Biochemist: Which surface of the target does the binder cover?

Structural biologist: Mainly the C-terminal strand and the chain end beyond it, plus neighbouring side chains. The target is a Dethiosulfovibrionaceae protein annotated as single-strand binding protein/primosomal replication protein n. Every structure and binding outcome here is computed, not measured.

Biochemist: The target sequence is MERLVNDIYLSGVLHFVKGDTRGENRLGSYFEFSLKREYRDMDGSDRVDYLRMRAFDPEIIRWLEAQEENTPIWVAGELRSSLGSGRIYVLVKKVQVLNQL

The starting binder, a 72-residue minibinder, is SESLRPQNIQLRLTPAEFERDKPRLQALLARARASGRTAKEAQIFSREEPDGSIVVLLNGFTPLEVERALSQ

The two are predicted to dock like this:
């Protein structure tokens, strides 16, 4: 059976969620954060999105925890839903700082 | 045409090309700020790929103004 396509690429700023940022599921321990995306929408209005992110790779988690709020970042990963709740999150596979000019 | 609409543009450059074009990109952003475009309306970012290439993200710029900036 062919592998299903699930590749997500996003940019925004790192937003640390309040409360419990750590959790566990069948994939292991994770760190949860938001990708905050402020932009001008097609209708000219200002929008703010907070996209749910989970990182499971310990090196990525350590890197994320060392960053400051609002650090511009680029994320590669895949869309997942939580078992039970069905809430959508991005499983983070790669993260890099974006360098502002 | 689409070249006159602000959009999100991606360029892939070698490191040498990026260093050559960086002052032009900085000038483009400065002109955008001087004309009143805020950080929410226009931004330029870069990131380094594992293969050494530089990806430049130009958010909120028209293809035409990017082309003009890089032709200077």

How does it sit?

Structural biologist: Its second strand and the following loop run along the target's Gln96 to Leu101, with its first helix beside Leu101. Each mutant is compared with the parent, the best binder so far.

Biochemist: Is K40R with R47G predicted to retain, exceed or fall short of the parent's binding?

Structural biologist: It falls short, with no reliable pose. In the binder's loops, Lys40 only grazes the target, while Arg47 rests against the target's Trp74 and Leu98. Glycine removes that side chain and loosens the backbone, a plausible cost, though K40R may contribute.

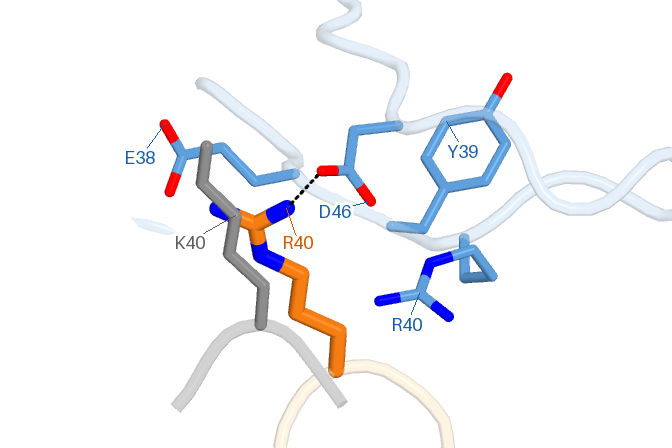
K40R near the target's Glu38, Tyr39, Arg40 and Asp46, with the old side chain gray, the new one orange and target residues blue. Throughout, dashed lines are the polar contacts of just the one model drawn; only those that persist from model to model count as bonds in the text.

Biochemist: Does A39R with P50E weaken or strengthen the modelled grip?

Structural biologist: It strengthens it, and this mutant becomes the parent. Loop position 39 makes no steady contact either way. Pro50, also in a loop, merely brushes the target's Lys94, whereas glutamate forms a salt bridge with it. That may help, but neither mutation is isolated.

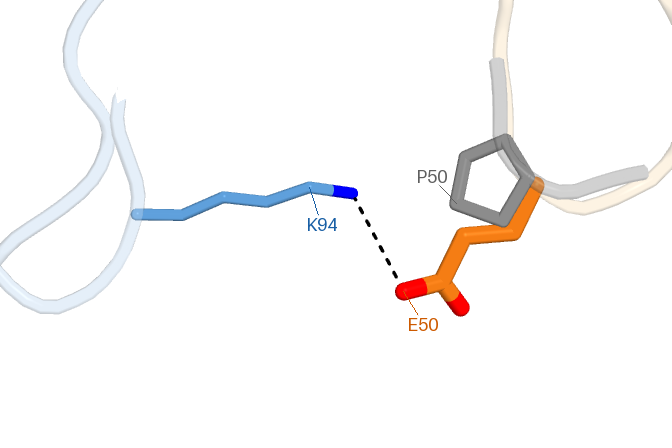
P50E beside the target's Lys94.

Biochemist: What does L57K do to predicted affinity?

Structural biologist: It reduces it sharply, leaving no trustworthy pose. Leu57, on the binder's third strand, meets the target's Leu98. Lysine probably fails because it brings a charge into a greasy contact.

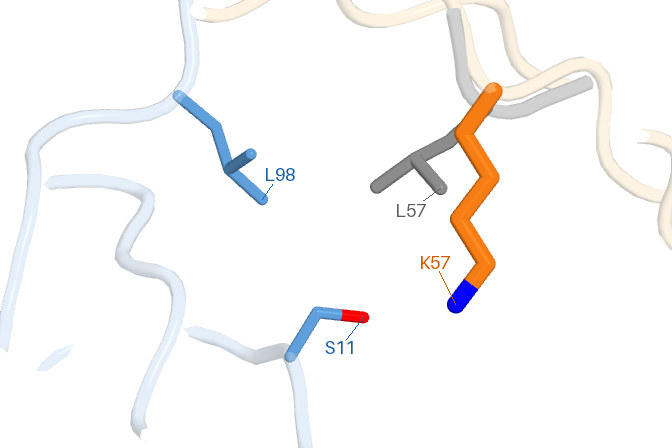
L57K with the target's Ser11 and Leu98.

Biochemist: I only have budget for mutants expected to bind better. Does K40I qualify?

Structural biologist: It qualifies; predicted binding rises, and Ile40 is carried forward. Where lysine skims the target's Glu38, Tyr39, Arg40 and Asp46, isoleucine settles against them. A compact hydrophobic side chain may suit their nonpolar portions, and it removes a positive charge near the target's arginine.

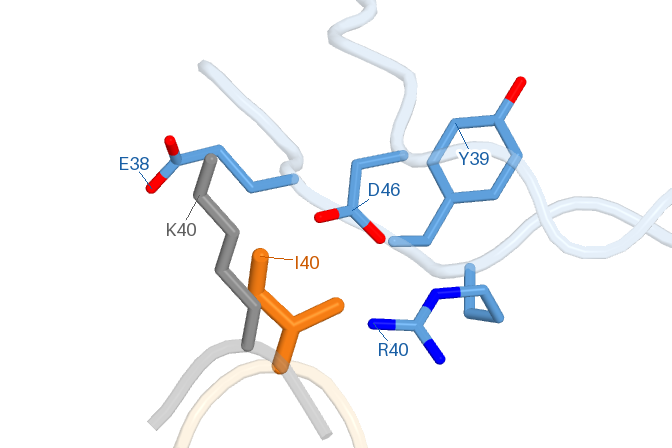
K40I among the target's Glu38, Tyr39, Arg40 and Asp46.

Biochemist: Does I44T with F45E match, beat or trail the parent's computed binding?

Structural biologist: It trails. Both sit on the binder's second strand. Thr44 still touches the target's Leu101 but loses Ile44's backbone hydrogen bond to it. Glu45 keeps Phe45's contacts with the target's Leu98 and Gln100, hydrogen-bonding to the latter, but loses Pro72. The new bond apparently cannot repay the lost strand pairing and hydrophobic surface.

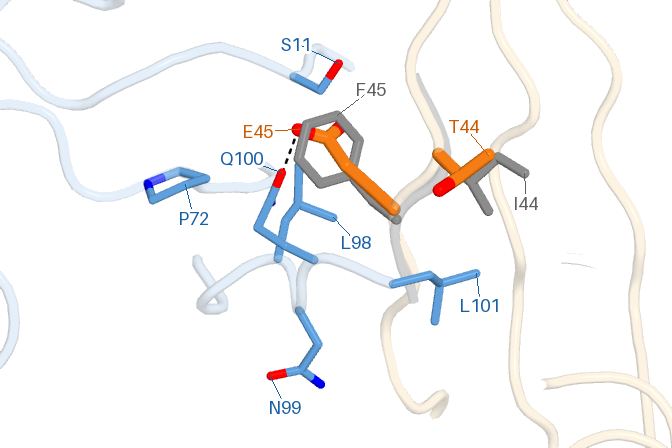
I44T and F45E with the target's Ser11, Pro72 and Leu98 through Leu101.

Biochemist: Is E50D expected to loosen or tighten the grip?

Structural biologist: Neither, it is essentially unchanged, so the parent stays. In this parent Glu50 hardly reaches the target's Lys94, while the shorter aspartate makes a salt bridge. That bridge seems worth little, perhaps because water competes for exposed charges.

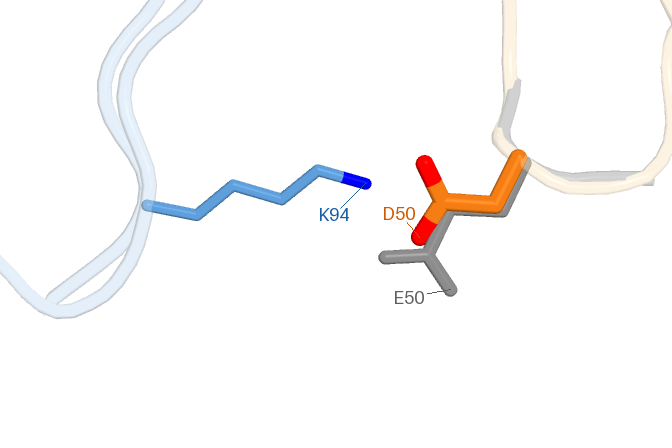
E50D beside the target's Lys94.

Biochemist: What do I44L and R47M together do to modelled affinity?

Structural biologist: They leave it about the same, and neither is kept. Leu44 preserves the backbone bond and contact with the target's Leu101. Met47 lies against the target's Trp74 and Leu98 as arginine does, and touches Gln96 instead of hydrogen-bonding to it. In this pose, a long uncharged side chain appears an adequate substitute.

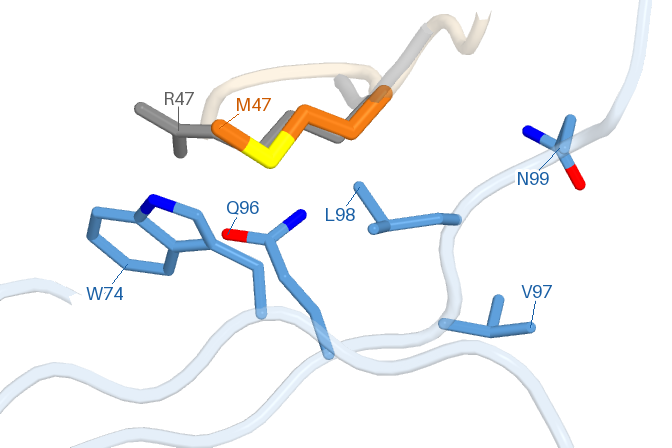
R47M with the target's Trp74 and Gln96 through Asn99.

Biochemist: Does Q43L with E49N earn a place in my budget?

Structural biologist: It doesn't; predicted binding drops steeply, and the pose becomes uncertain. The binder's strand residue Gln43 only brushes the target's Gln100, as loop residue Glu49 does Lys94. A negative charge is lost near that lysine, but such light contacts don't explain so large a fall.

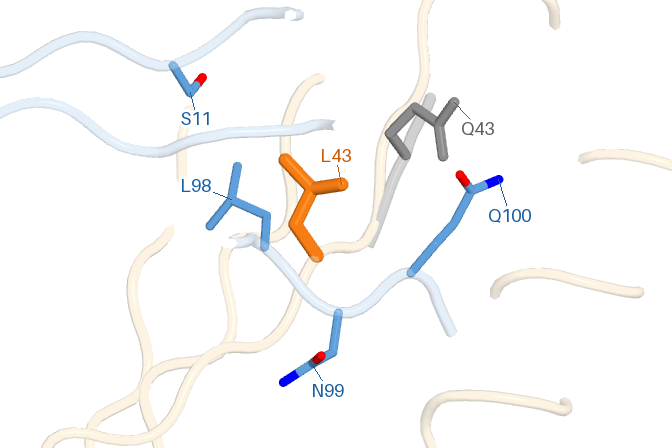
Q43L, laid onto the parent's pose, with the target's Ser11, Leu98, Asn99 and Gln100.

Biochemist: Where does F45Y with E50Q stand against the parent's predicted binding?

Structural biologist: It falls short, and the pose shifts. Tyr45 hydrogen-bonds to the target's Trp74 and keeps Leu98, but gives up Pro72 and Gln100. Gln50, like glutamate, scarcely touches the target's Lys94. The binder's Leu25 and Ile40 also lose contacts, so accommodating the hydroxyl may cost more than it earns, though the lost charge could matter too.

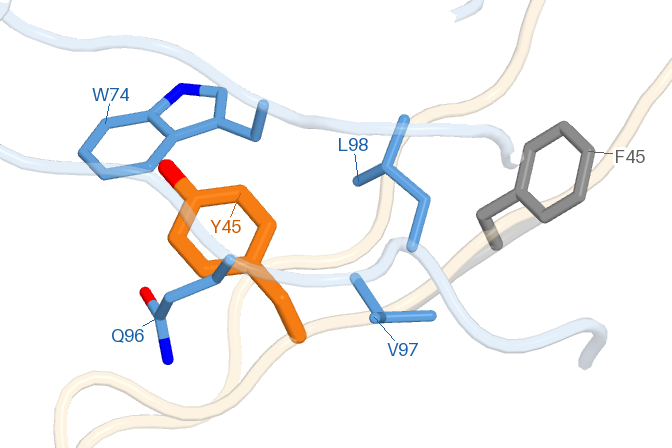
F45Y, with the old binder laid onto the new pose, near the target's Trp74, Gln96, Val97 and Leu98.

Biochemist: Does Q43H with S46R weaken or strengthen the computed hold?

Structural biologist: It weakens it greatly, and no convincing pose emerges. Gln43 is peripheral in the parent, but Ser46, just past the binder's second strand, pairs backbone to backbone with the target's Asn99. A bulky arginine might crowd that pairing, although histidine's share is unknown.

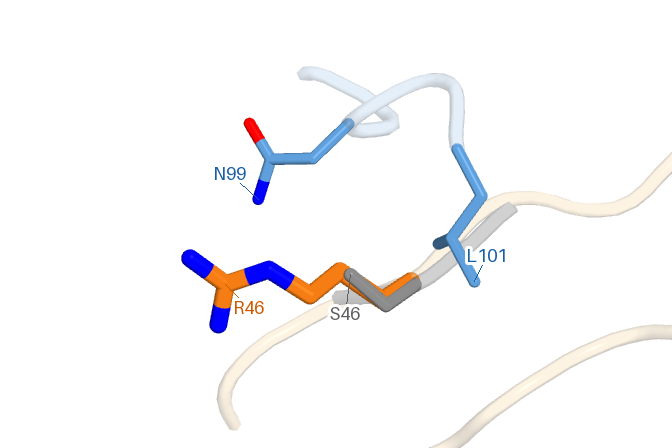
S46R, laid onto the parent's pose, with the target's Asn99 and Leu101.

Biochemist: What happens to predicted affinity with E48P and T62S?

Structural biologist: It rises greatly, making this the parent. Loop position 62 has no steady contact before or after. Pro48 gives up Glu48's backbone hydrogen bond to the target's Gln96, and the pose shifts. The binder's Ala42, Ile44 and Ser46 now pair with the target's Leu101, Asn99 and Val97, respectively. Its Phe18 and Gln26 gain Leu101, while its Ile40 leaves the target's Tyr39 and Arg40. Proline may stiffen the loop in favour of this register, but its effect isn't separated from serine's.

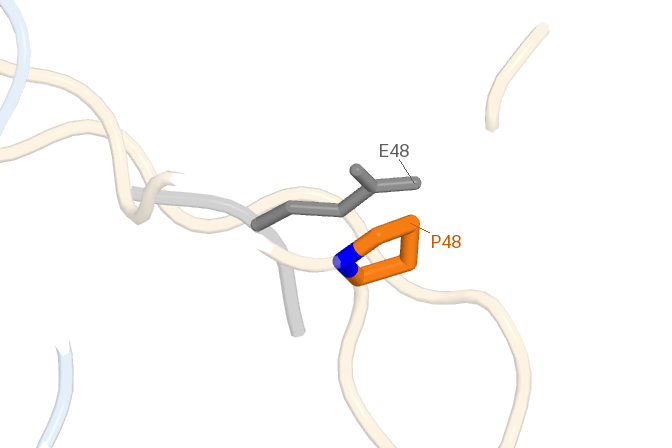
E48P, with no target residue close enough to be drawn.

Biochemist: Is A42S with E49N worth funding for better binding?

Structural biologist: No; modelled binding falls a long way, with no dependable pose. Strand residue Ala42 nestles against the target's Leu101, where a polar hydroxyl may be unwelcome. Glu49 now has a salt bridge to the target's Lys94 and a hydrogen bond to Gln96, and neutral asparagine cannot supply that bridge. Both mutants carrying E49N fare badly, though neither isolates it.

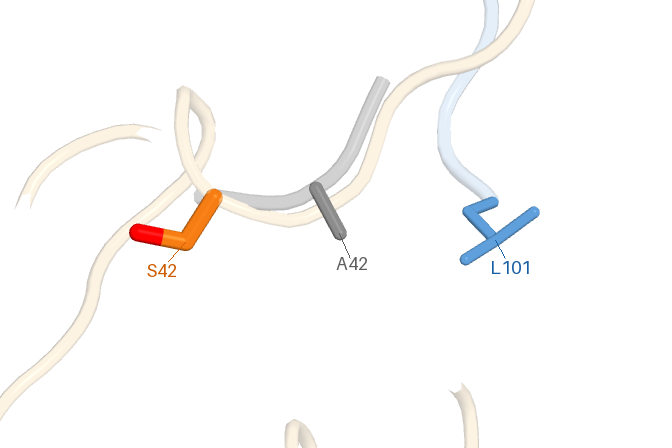
A42S, laid onto the parent's pose, beside the target's Leu101.

Biochemist: Is K22Y with R47P expected to retain, exceed or fall short of the parent's binding?

Structural biologist: It falls far short, and its placement is unreliable. The binder's helix residue Lys22 only grazes the target's Leu101. Arg47, however, now leans on the target's Trp63, hydrogen-bonds to Val95's backbone and bonds through its own backbone to Gln96. Proline lacks both the reach and an amide hydrogen, making it the likelier culprit.

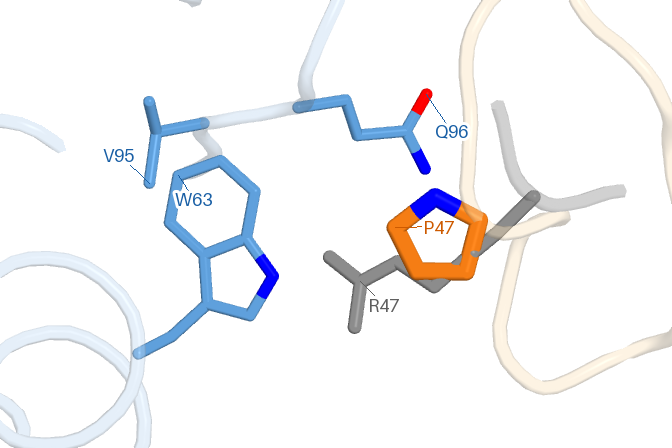
R47P with the target's Trp63, Val95 and Gln96.

Biochemist: Does E41I with E49M loosen or tighten the predicted grip?

Structural biologist: It loosens it. Strand residue Glu41 brushes the target's Gln100, and isoleucine makes no steady contact. Met49 loses the salt bridge to the target's Lys94 and the hydrogen bond to Gln96. The binder's Arg39 gains a bridge to the target's Asp46, apparently too little to compensate. This again suggests that position 49 wants its carboxylate.

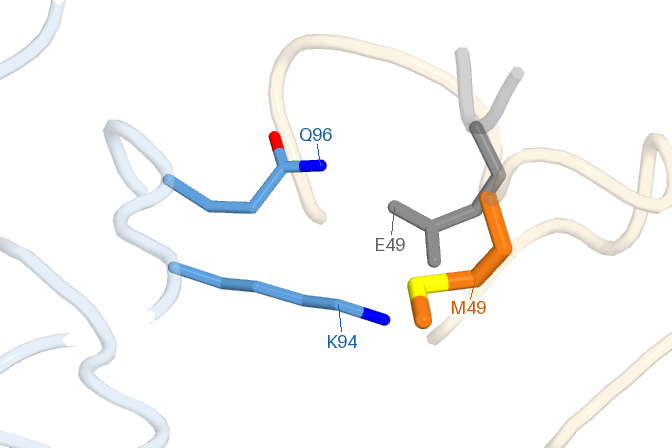
E49M beside the target's Lys94 and Gln96.

Biochemist: What does R47L alone do to computed affinity?

Structural biologist: It reduces it severely. Leucine touches the target's Trp74 in place of arginine's contacts with Trp63, Val95 and Gln96, and the binder's Ser46 loses its hydrogen bonds to the target's Val97. Arginine's length and hydrogen bonding seem to secure this end of the pairing. Methionine was tolerated, but it is longer than leucine and sat in the earlier pose.

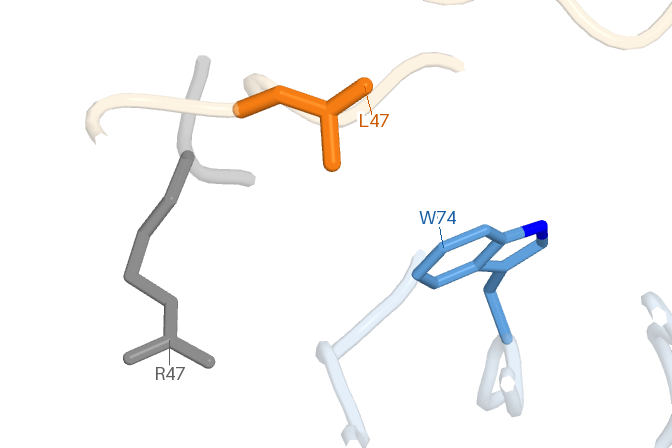
R47L, with the old binder laid onto the new pose, beside the target's Trp74.

Biochemist: Does L25R with Q26H qualify for my budget?

Structural biologist: It doesn't; predicted binding goes far down, and the pose shifts. Leu25 and Gln26, on the binder's first helix, both press against the target's Leu101. Arg25 hardly touches it, and His26 has no steady contact. The loss of this cradle around a hydrophobic side chain is the probable cause.

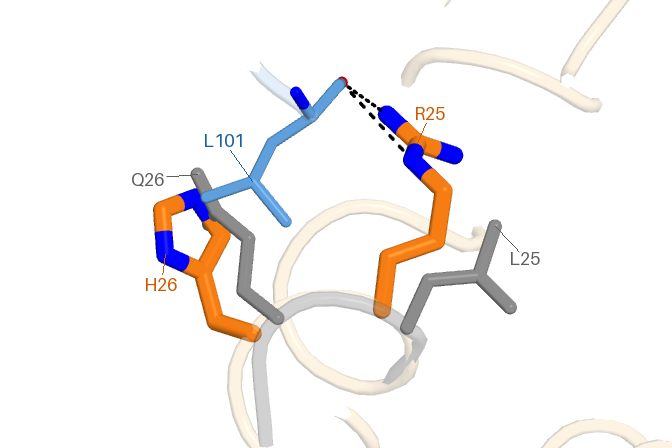
L25R and Q26H, with the old binder laid onto the new pose, near the target's Leu101.

Biochemist: Does F45Y with V56I match, beat or trail the parent's modelled binding?

Structural biologist: It trails badly. Tyr45 keeps phenylalanine's contacts with the target's Trp74, Gln96 and Leu98 and adds a hydrogen bond to Trp74. Ile56, on the binder's third strand, meets the target's Leu101 more fully than valine, while the binder's Gln26 loses it. These contacts don't explain the large drop, but both mutants carrying Tyr45 lose ground.

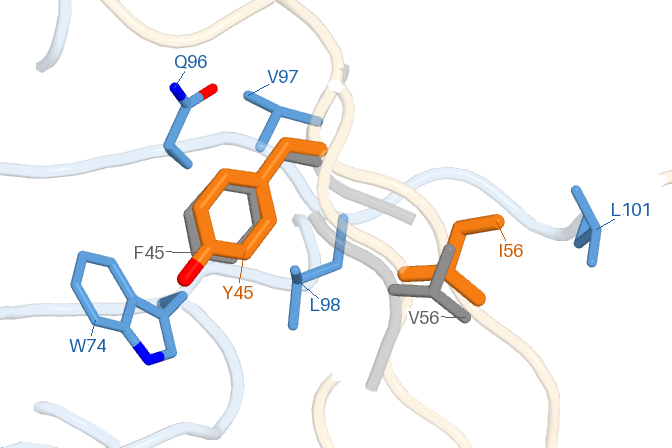
F45Y and V56I with the target's Trp74, Gln96, Val97, Leu98 and Leu101.

Biochemist: Which design comes out best overall?

Structural biologist: The one carrying A39R, K40I, E48P, P50E and T62S, predicted to bind far better than the start, with a confidently modelled interface. Its sequence is SESLRPQNIQLRLTPAEFERDKPRLQALLARARASGRTRIEAQIFSRPEEDGSIVVLLNGFSPLEVERALSQ

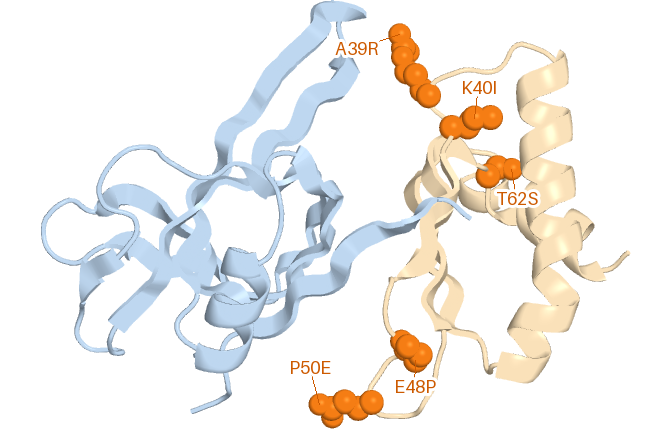
The final complex, with the target pale blue, the binder pale orange and side chains differing from the start as orange spheres.

Biochemist: So what does this target want from a binder?

Structural biologist: The predictions favour a strand paired with its C-terminal stretch through binder positions 42, 44 and 46, with small residues at 42 and 46. They favour hydrophobic cover, with the binder's Phe45 against the target's Trp74 and Leu98, its Leu57 against Leu98, and its Phe18, Leu25 and Gln26 around Leu101. In the adjoining binder loop, they favour Arg47 reaching the target's Trp63 and Val95, proline at 48, and Glu49 facing the target's Lys94 and Gln96.

They disfavour charge at binder positions 25, 45 and 57, tyrosine at 45, leucine or proline at 47, and neutral residues at 49, though only L57K and R47L among these are isolated. An added hydrogen bond or salt bridge does not by itself predict better binding.